Engineer: The surface this nanobody covers on the bacterial toxin RelE combines a helix near the C-terminus with neighbouring strands and loops.

The target sequence is: MLDFIYHTKFEKEIAALRRQFCNIDEAIKIFQRLCEVQFNTSSPQSIIAPAKLHRVKQSDIWTLWKIELAVPKSNLRPNQFPRLWFCVQGGRIAFLCIATHIDNYSDNGMADIALERATDIF

The starting nanobody is: QVQLVESGGGVVQPGRSLRLSCAASGFISSFKVIGWYRQAPGKQRELVASISLRYGIISYADSVKGRFTISRDNSKNTMYLQMNSLKPEDTAVYYCATLLRVGSDLKTYWGQGTQVTVSS

In silico complex, binder last:
């Protein structure tokens, strides 16, 4: 069973998104269940489409990923889904930051923020 | 200059205990998390335990939960791994490590390692 760690600033970002996406917490729970299979420490299986799961940075012991977080029971198109940056190290997954198209984010800017937040956890 | 130095490894019989130490120096104010990793012959390096220095978050590998305890002494810039109920499968070189931001990347700084051997 994986250990999911929320960065404190990610928790604030998720709280803000609840006003925009009422199903965001369910989206997180669904994603965590997918992670238990995809990143299983004993028997990993590639169940997340490779085109949706983007490797941002990799080291000898951790990988920083980005995913389009599907929000269930929404009228959103895929390009409107929030983007979640998370880091995987063995049996631990850290949720580092989350942003939507409305936030006017840049991939490089969010990757930079995620890298800095990873140093608070790993 | 970041430097991590492990000590406390040795040869012990199953069921015995060891206490590993990790002494940290250089850019100490930049250290946010320090972890213990291990690598057995022919295996990948794996996390054993880590501690967040700012938030007090502690993580353990499932294989060591309930047997190993990570702690620190802030006054000595030293982190400890108490290893109880040692098993032959705990045999490995143990490393302490920290993750620091370097430019646009993350870099893991490793100690030299200390050998732990558990055998009859």
């Amino acid at each position: 069973m994986l250990d999911f760690i929320y960065h404190t600033k990610f928790e604030k970002e998720i709280a803000a998104l609840r006003r925009q996406f009422c199903n965001i917490d369910e989206a997180i729970k669904i994603f965590q269940r997918l992670c238990e299979v995809q990143f299983n420490t004993s028997s990993p299986q590639s169940i997340i489409a490779p085109a949706k799961l983007h490797r941002v940075k990799q080291s000898d012991i951790w990988t920083l990923w980005k995913i389009e977080l599907a929000v269930p029971k929404s009228n959103l198109r895929p390009n409107q889904f929030p983007r979640l940056w998370f880091c995987v190290q063995g049996g631990r997954i850290a949720f580092l930051c989350i942003a939507t198209h409305i936030d006017n984010y840049s991939d490089n800017g969010m990757a930079d923020i995620a890298l800095e937040r990873a140093t608070d956890i790993f | 200059q970041v430097q991590l130095v492990e000590s406390g490894g040795g040869v012990v019989q199953p069921g015995r205990s060891l206490r590993l130490s990790c002494a940290a120096s250089g850019f100490i104010s930049s250290f946010k998390v320090i972890g213990w990793y291990r690598q057995a012959p022919g295996k990948q390096r794996e996390l054993v335990a880590s501690i967040s220095l700012r938030y007090g978050i502690i993580s353990y590998a499932d294989s060591v939960k309930g047997r190993f305890t990570i702690s620190r002494d802030n006054s000595k810039n030293t982190m400890y791994l108490q290893m109880n109920s040692l098993k032959p499968e705990d045999t490995a070189v143990y490393y302490c490590a920290t993750l620091l931001r370097v430019g646009s990347d993350l870099k893991t700084y490793w100690g030299q390692g200390t050998q732990v051997t558990v055998s009859s």

Analyst: Numbering runs sequentially along each chain, without an antibody scheme. The structures and binding effects, however plausible, are computed rather than measured.

Engineer: Is the L106V mutant, in CDR3, worth pursuing for binding?

Analyst: Yes, it is predicted to bind better, and it becomes the best design so far. Leucine and valine both rest against the target's Trp62 and Leu115, so the contacts don't explain the gain. The shorter side chain may fit this hydrophobic patch more comfortably.

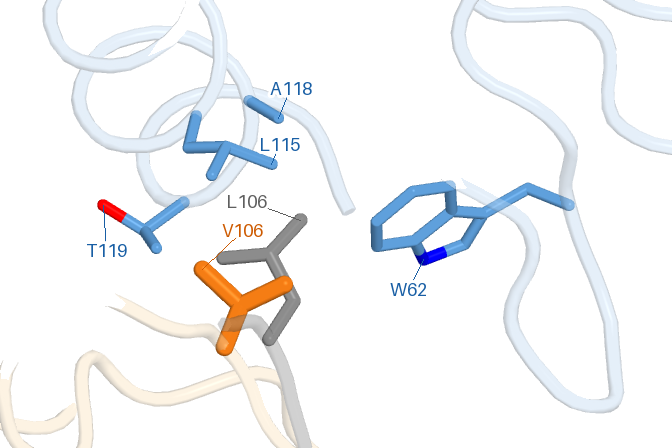
L106V, with the old side chain gray, the new one orange, and target residues including Trp62 and Leu115 blue. Dashes in these pictures mark polar contacts in a single prediction; the discussion ignores those that don't recur across predictions.

Engineer: Would you expect V106Q to destabilise the complex?

Analyst: Yes, severely, in the prediction. Valine lies against the target's Trp62 and Leu115, whereas with glutamine no reliable binding arrangement emerges. A polar amide probably suits those greasy neighbours poorly. Val106 stays.

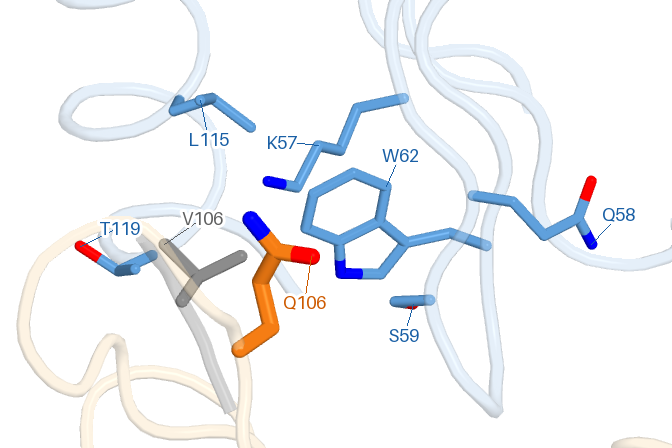
V106Q near the target's Trp62, Leu115 and Thr119.

Engineer: Imagine changing only L99Y, also in CDR3. How would affinity compare with the best design so far?

Analyst: Predicted affinity is much lower. Leu99 nestles among the target's Trp62, Ala118, Thr119 and Phe122. Tyrosine keeps both aromatic partners and reaches Ile61, but leaves Ala118 and Thr119. Losing that hold on the helix may outweigh the contacts gained elsewhere.

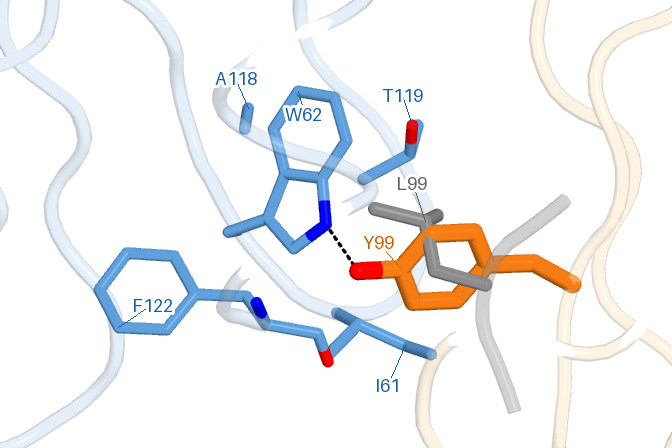
L99Y among the target's Ile61, Trp62, Ala118, Thr119 and Phe122.

Engineer: Would R101W, in the same loop, hurt how the binder sticks?

Analyst: Yes, it's predicted to hurt badly. Arg101 forms salt bridges with the target's Asp112 and Glu116 and hydrogen-bonds to the Asp112 backbone. Tryptophan merely leans on Leu115 and Glu116, and the binder's Leu99 loses the target's Phe122. This acidic stretch seems to favor a positive partner.

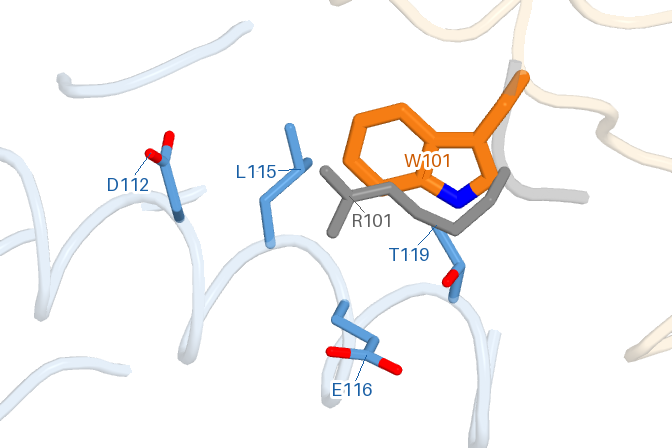
R101W beside the target's Asp112, Leu115 and Glu116.

Engineer: Which better describes S50E in CDR2 with T108L in CDR3: a stronger binder or a weaker one?

Analyst: A far weaker one, as modelled. Ser50 hydrogen-bonds to the target's Arg92, while Thr108 only grazes its Asp60 and Ile61. The mutant can't be placed with confidence. Glutamate could in principle pair with arginine, but either mutation may be responsible.

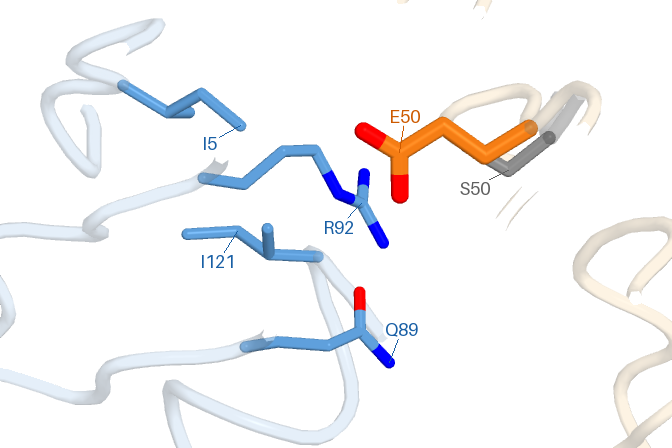
S50E laid onto the earlier design's pose, near the target's Gln89 and Arg92.

Engineer: Do R54K and Y55Q together, in CDR2, weaken or strengthen the grip?

Analyst: They strengthen the predicted grip, and both join Val106 in the best design so far. Neither residue at 54 holds a lasting contact. Tyr55 touches the target's Asp120; glutamine keeps that, reaches His7 and Thr8, and hydrogen-bonds to Thr8's side chain and backbone. The binder's Ser52 also gains a bond to the Asp120 backbone. These may help, though neither mutation can be credited alone.

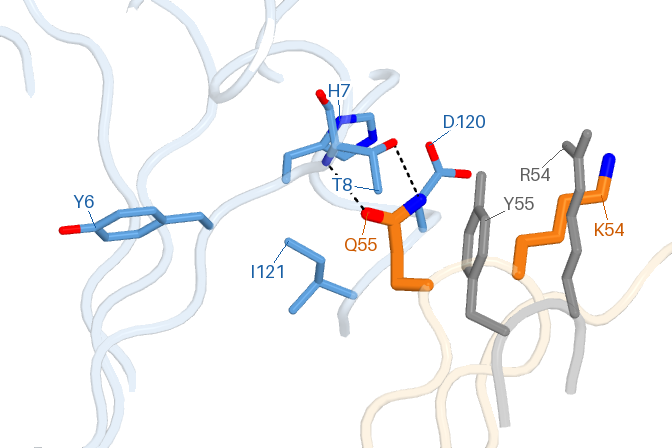
Y55Q and R54K, with the target's His7, Thr8 and Asp120.

Engineer: Is Q55L with L100A, in CDR3, worth pursuing?

Analyst: No, it is predicted to bind worse. Leu55 still touches the target's Asp120 but gives up His7 and Thr8, and its side chain can't hydrogen-bond. Ala100 loses a glancing contact with the target's Thr119. The binder's Lys32 also loses its bond to Thr119 and its salt bridge to Asp120, so the cost may be spread out.

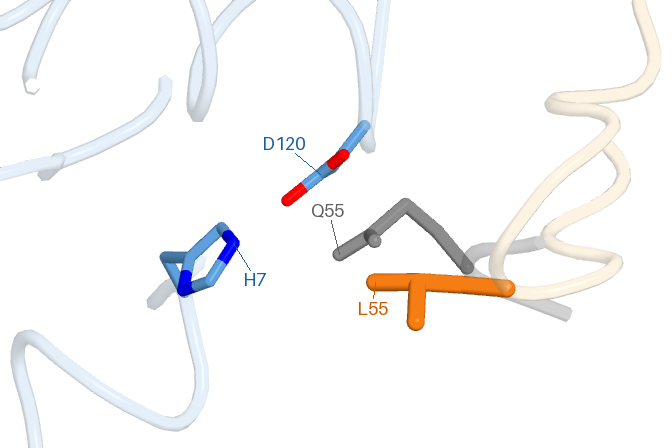
Q55L near the target's His7 and Asp120, with the old binder laid onto the new pose.

Engineer: Would you expect S59D, in CDR2, to destabilise the complex?

Analyst: Yes, the modelled complex is less stable. The binder's Ser59 touches and hydrogen-bonds to the target's Arg92. Aspartate makes a salt bridge there, but also sits close to the target's Asp3. Repulsion between the two acids plausibly outweighs the new attraction.

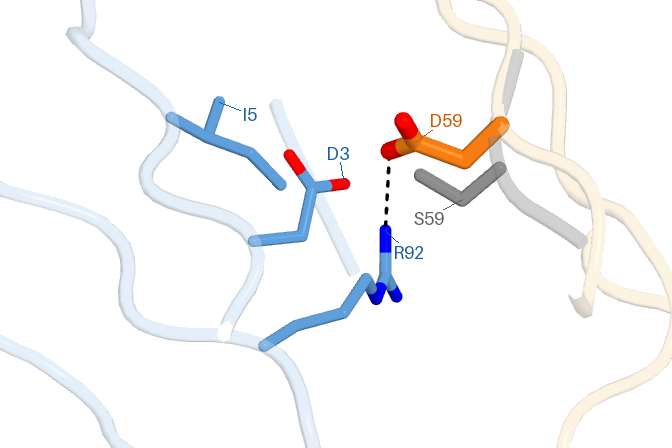
S59D with the target's Asp3, Ile5 and Arg92.

Engineer: Imagine K32Q, in CDR1, together with L99H. How would affinity compare?

Analyst: Computed affinity is lower. Lys32 pairs with the target's Glu116 and Asp120 and hydrogen-bonds to Thr119; neutral glutamine only brushes Thr119 and Asp120. His99 gains hydrogen bonds to the target's Trp62 and Phe122 backbone but leaves Ala118 and Thr119. Both mutations give up helix contacts, and their effects can't be separated.

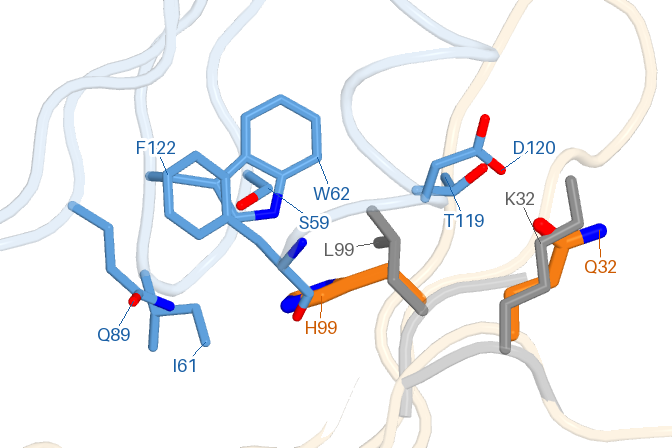
L99H and K32Q, with the target's Trp62, Thr119, Asp120 and Phe122.

Engineer: Would S59N hurt how the binder sticks?

Analyst: Yes, it's predicted to hurt. Asparagine still touches the target's Arg92 but lacks serine's hydrogen bond. Since a neutral replacement also loses ground, charge is probably not the whole story here; the small hydroxyl may simply fit best.

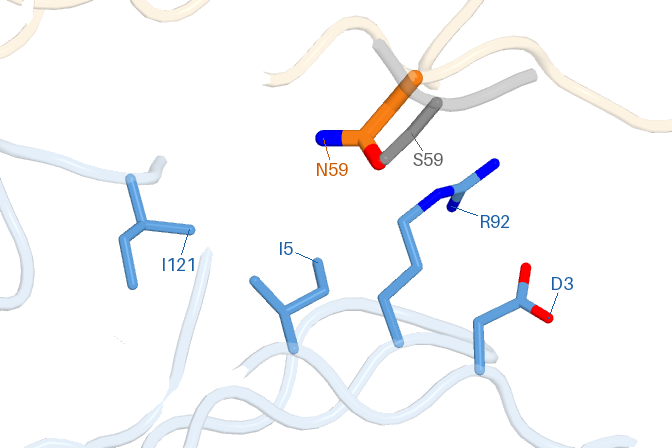
S59N near the target's Asp3, Ile5 and Arg92.

Engineer: Is L99W a stronger binder than the best design so far, or a weaker one?

Analyst: A weaker one, by prediction. Tryptophan keeps leucine's partners and adds a hydrogen bond to the target's Phe122 backbone. However, the binder's Val33 loses the target's Asp120, and Gln55 loses His7 and its bond to the Thr8 backbone. Accommodating the ring may disturb the other loops. Size alone can't explain this position, since the smaller tyrosine brings a steeper drop.

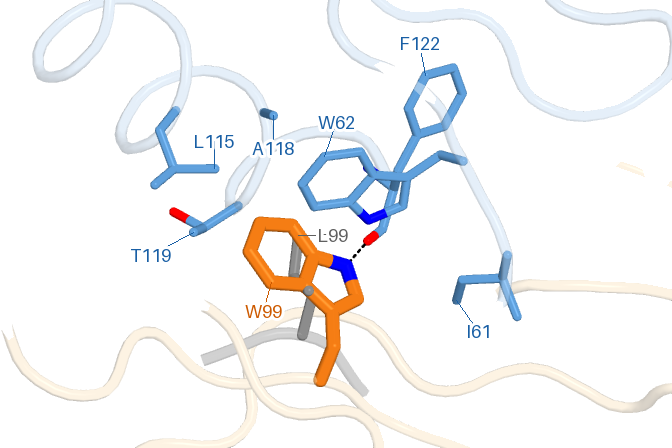
L99W among the target's Trp62, Ala118, Thr119 and Phe122.

Engineer: Does Q55T weaken or strengthen the grip?

Analyst: Neither; the predicted grip is essentially unchanged, and Gln55 stays. Threonine drops the contacts with the target's His7, Thr8 and Asp120, and the binder's Ser52 and Ser59 lose their hydrogen bonds. The contacts don't explain the tie, which suggests glutamine's bonds matter less than they appear to.

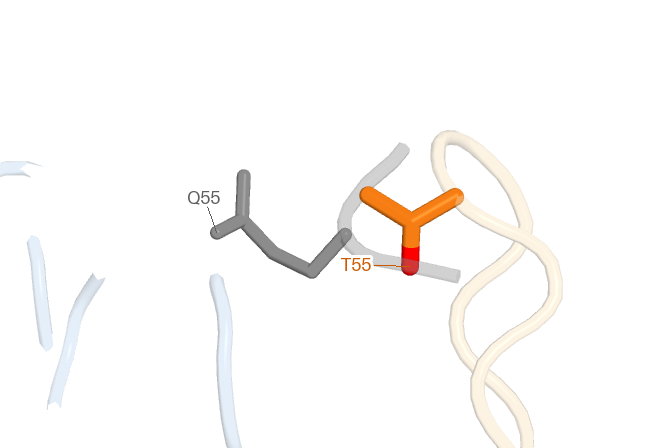
Q55T, with the old binder laid onto the new pose and no target residue close enough to draw.

Engineer: Is V33A in CDR1 with I57V in CDR2 worth pursuing?

Analyst: Not for binding, which is predicted to stay about the same, so neither is kept. Ala33 retains the target's Ile121 and Phe122 but loses Asp120. Val57 settles against the target's Ile5, which isoleucine only skims. Both trims may be tolerated, or their effects may cancel.

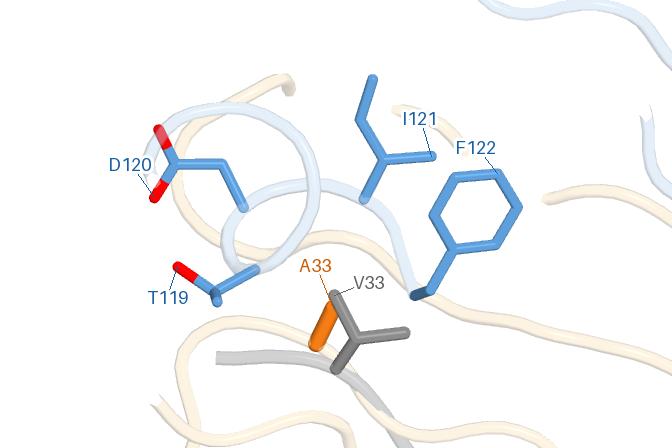
V33A beside the target's Asp120, Ile121 and Phe122.

Engineer: Would you expect K32I with V106I to destabilise the complex?

Analyst: Yes, the prediction is a large loss of stability. Ile32 touches the target's Thr119 but has none of lysine's salt bridges or hydrogen bonding. Ile106 keeps the target's Trp62, bonding to it through its own backbone, and trades Leu115 for Thr119. The whole binder shifts, and its Tyr37 loses a bond to the target's Gln89. The missing charge is a plausible cause, though it isn't isolated.

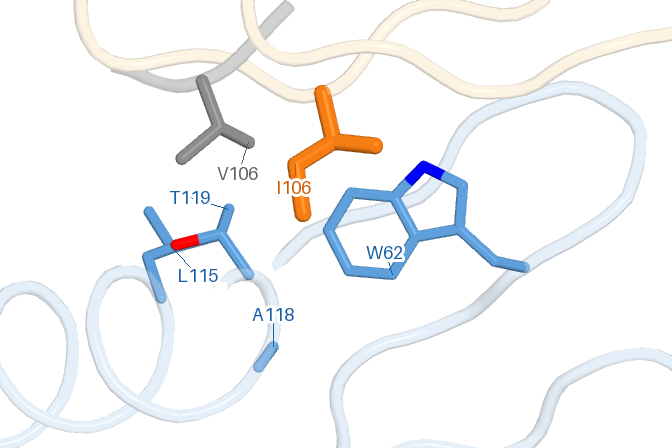
V106I near the target's Trp62, Leu115 and Thr119.

Engineer: Imagine a version differing only by F31I, in CDR1. How would its affinity compare?

Analyst: Predicted affinity is higher, making this the best design so far. Neither side chain stays in contact with the target, so the contacts offer no explanation. An effect on the shape of the loop carrying Lys32 is one possibility.

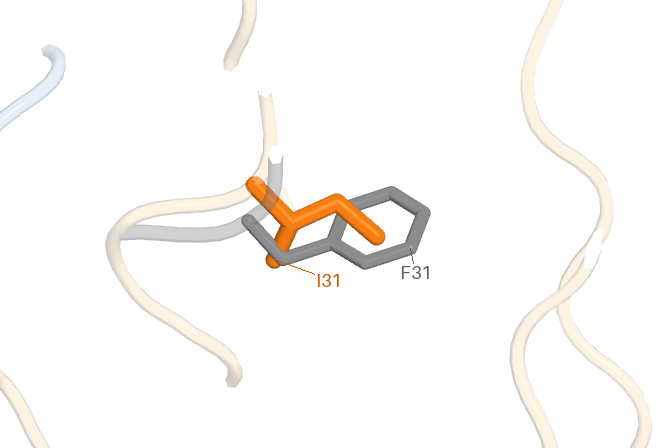
F31I, with no target residue close enough to draw.

Engineer: Would K32Y hurt how the binder sticks?

Analyst: Yes, it's predicted to hurt greatly. Lysine bridges the target's Glu116 and Asp120 and bonds to Thr119, while the tyrosine mutant finds no dependable placement. This single mutation supports the idea that the acidic site needs a flexible, positive side chain.

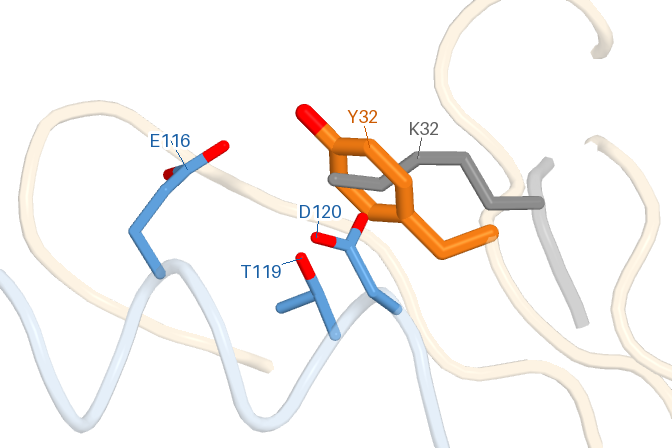
K32Y laid onto the earlier design's pose, beside the target's Glu116, Thr119 and Asp120.

Engineer: Which describes K32Y combined with L99I: stronger or weaker?

Analyst: Far weaker than the best design so far, as computed. No trustworthy arrangement shows what replaces lysine's salt bridges or leucine's hydrophobic contacts. K32Y alone already does comparable damage, so all this says of Ile99 is that it provides no rescue.

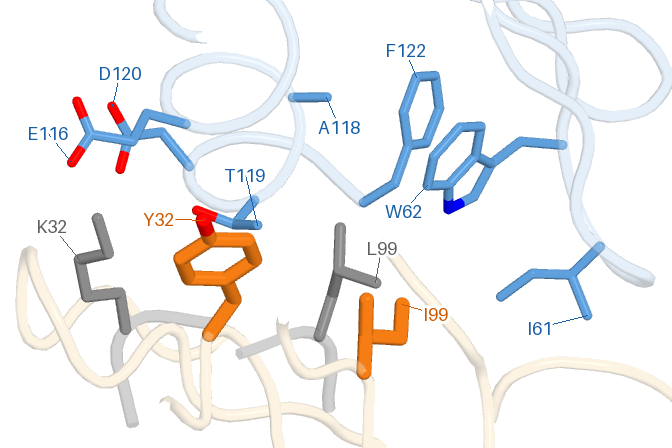
L99I and K32Y, with the target's Trp62, Glu116, Asp120 and Phe122.

Engineer: Does K32R with L99P weaken or strengthen the grip?

Analyst: It weakens the predicted grip. Arg32 preserves the salt bridges to the target's Glu116 and Asp120 and the bond to Thr119. Pro99 keeps the target's Thr119 and Phe122 but loses Trp62 and Ala118, and the binder's Val106 slips off Leu115. Proline's short reach and constrained backbone make it the likelier cause, but arginine may contribute.

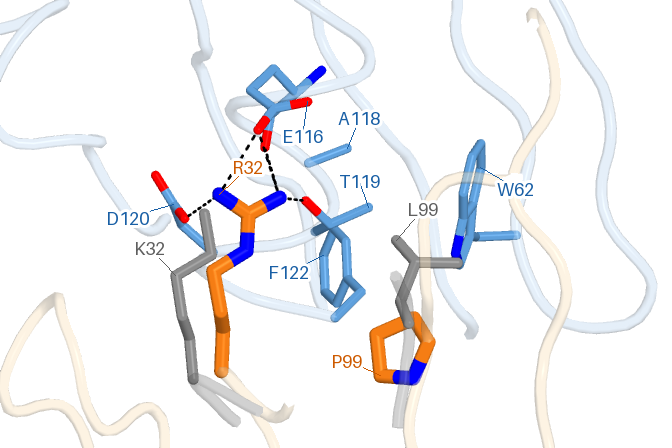
K32R and L99P, with the target's Trp62, Glu116, Asp120 and Phe122.

Engineer: Which design comes out best overall?

Analyst: The one carrying F31I, R54K, Y55Q and L106V. It is predicted to bind far better than the start, with moderate confidence in the modelled interface.

Its sequence is: QVQLVESGGGVVQPGRSLRLSCAASGFISSIKVIGWYRQAPGKQRELVASISLKQGIISYADSVKGRFTISRDNSKNTMYLQMNSLKPEDTAVYYCATLLRVGSDVKTYWGQGTQVTVSS

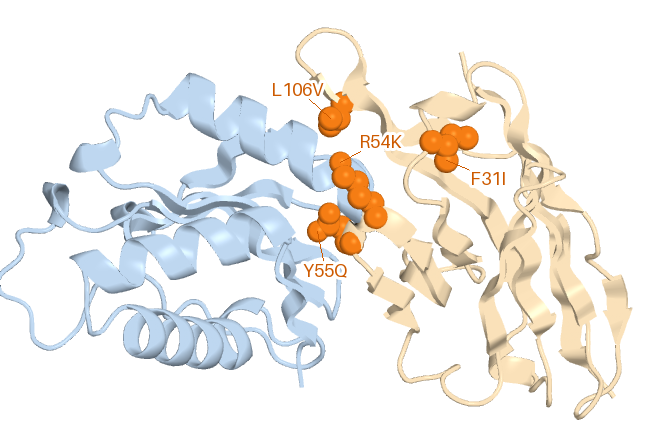
The whole final complex, with the target pale blue, the binder pale orange, and side chains that differ from the start as orange spheres.

Engineer: What does this target want from a binder?

Analyst: The predictions favor positive side chains at binder positions 32 and 101, facing the target's acidic Asp112, Glu116 and Asp120. Beside the target's Trp62 they favor modest aliphatic residues: leucine at 99 and valine at 106. Serines at 50 and 59 hydrogen-bond to the target's Arg92. The framework's Tyr37 and Trp110 cover the target's Ile61, though no mutant probes them. Position 55 accepts polar glutamine or threonine, and isoleucine is preferred to phenylalanine at 31 without a steady contact.

The predictions argue against removing either positive charge, putting an aromatic ring at 99 or glutamine at 106, and replacing the binder's Ser59 with an acid or amide.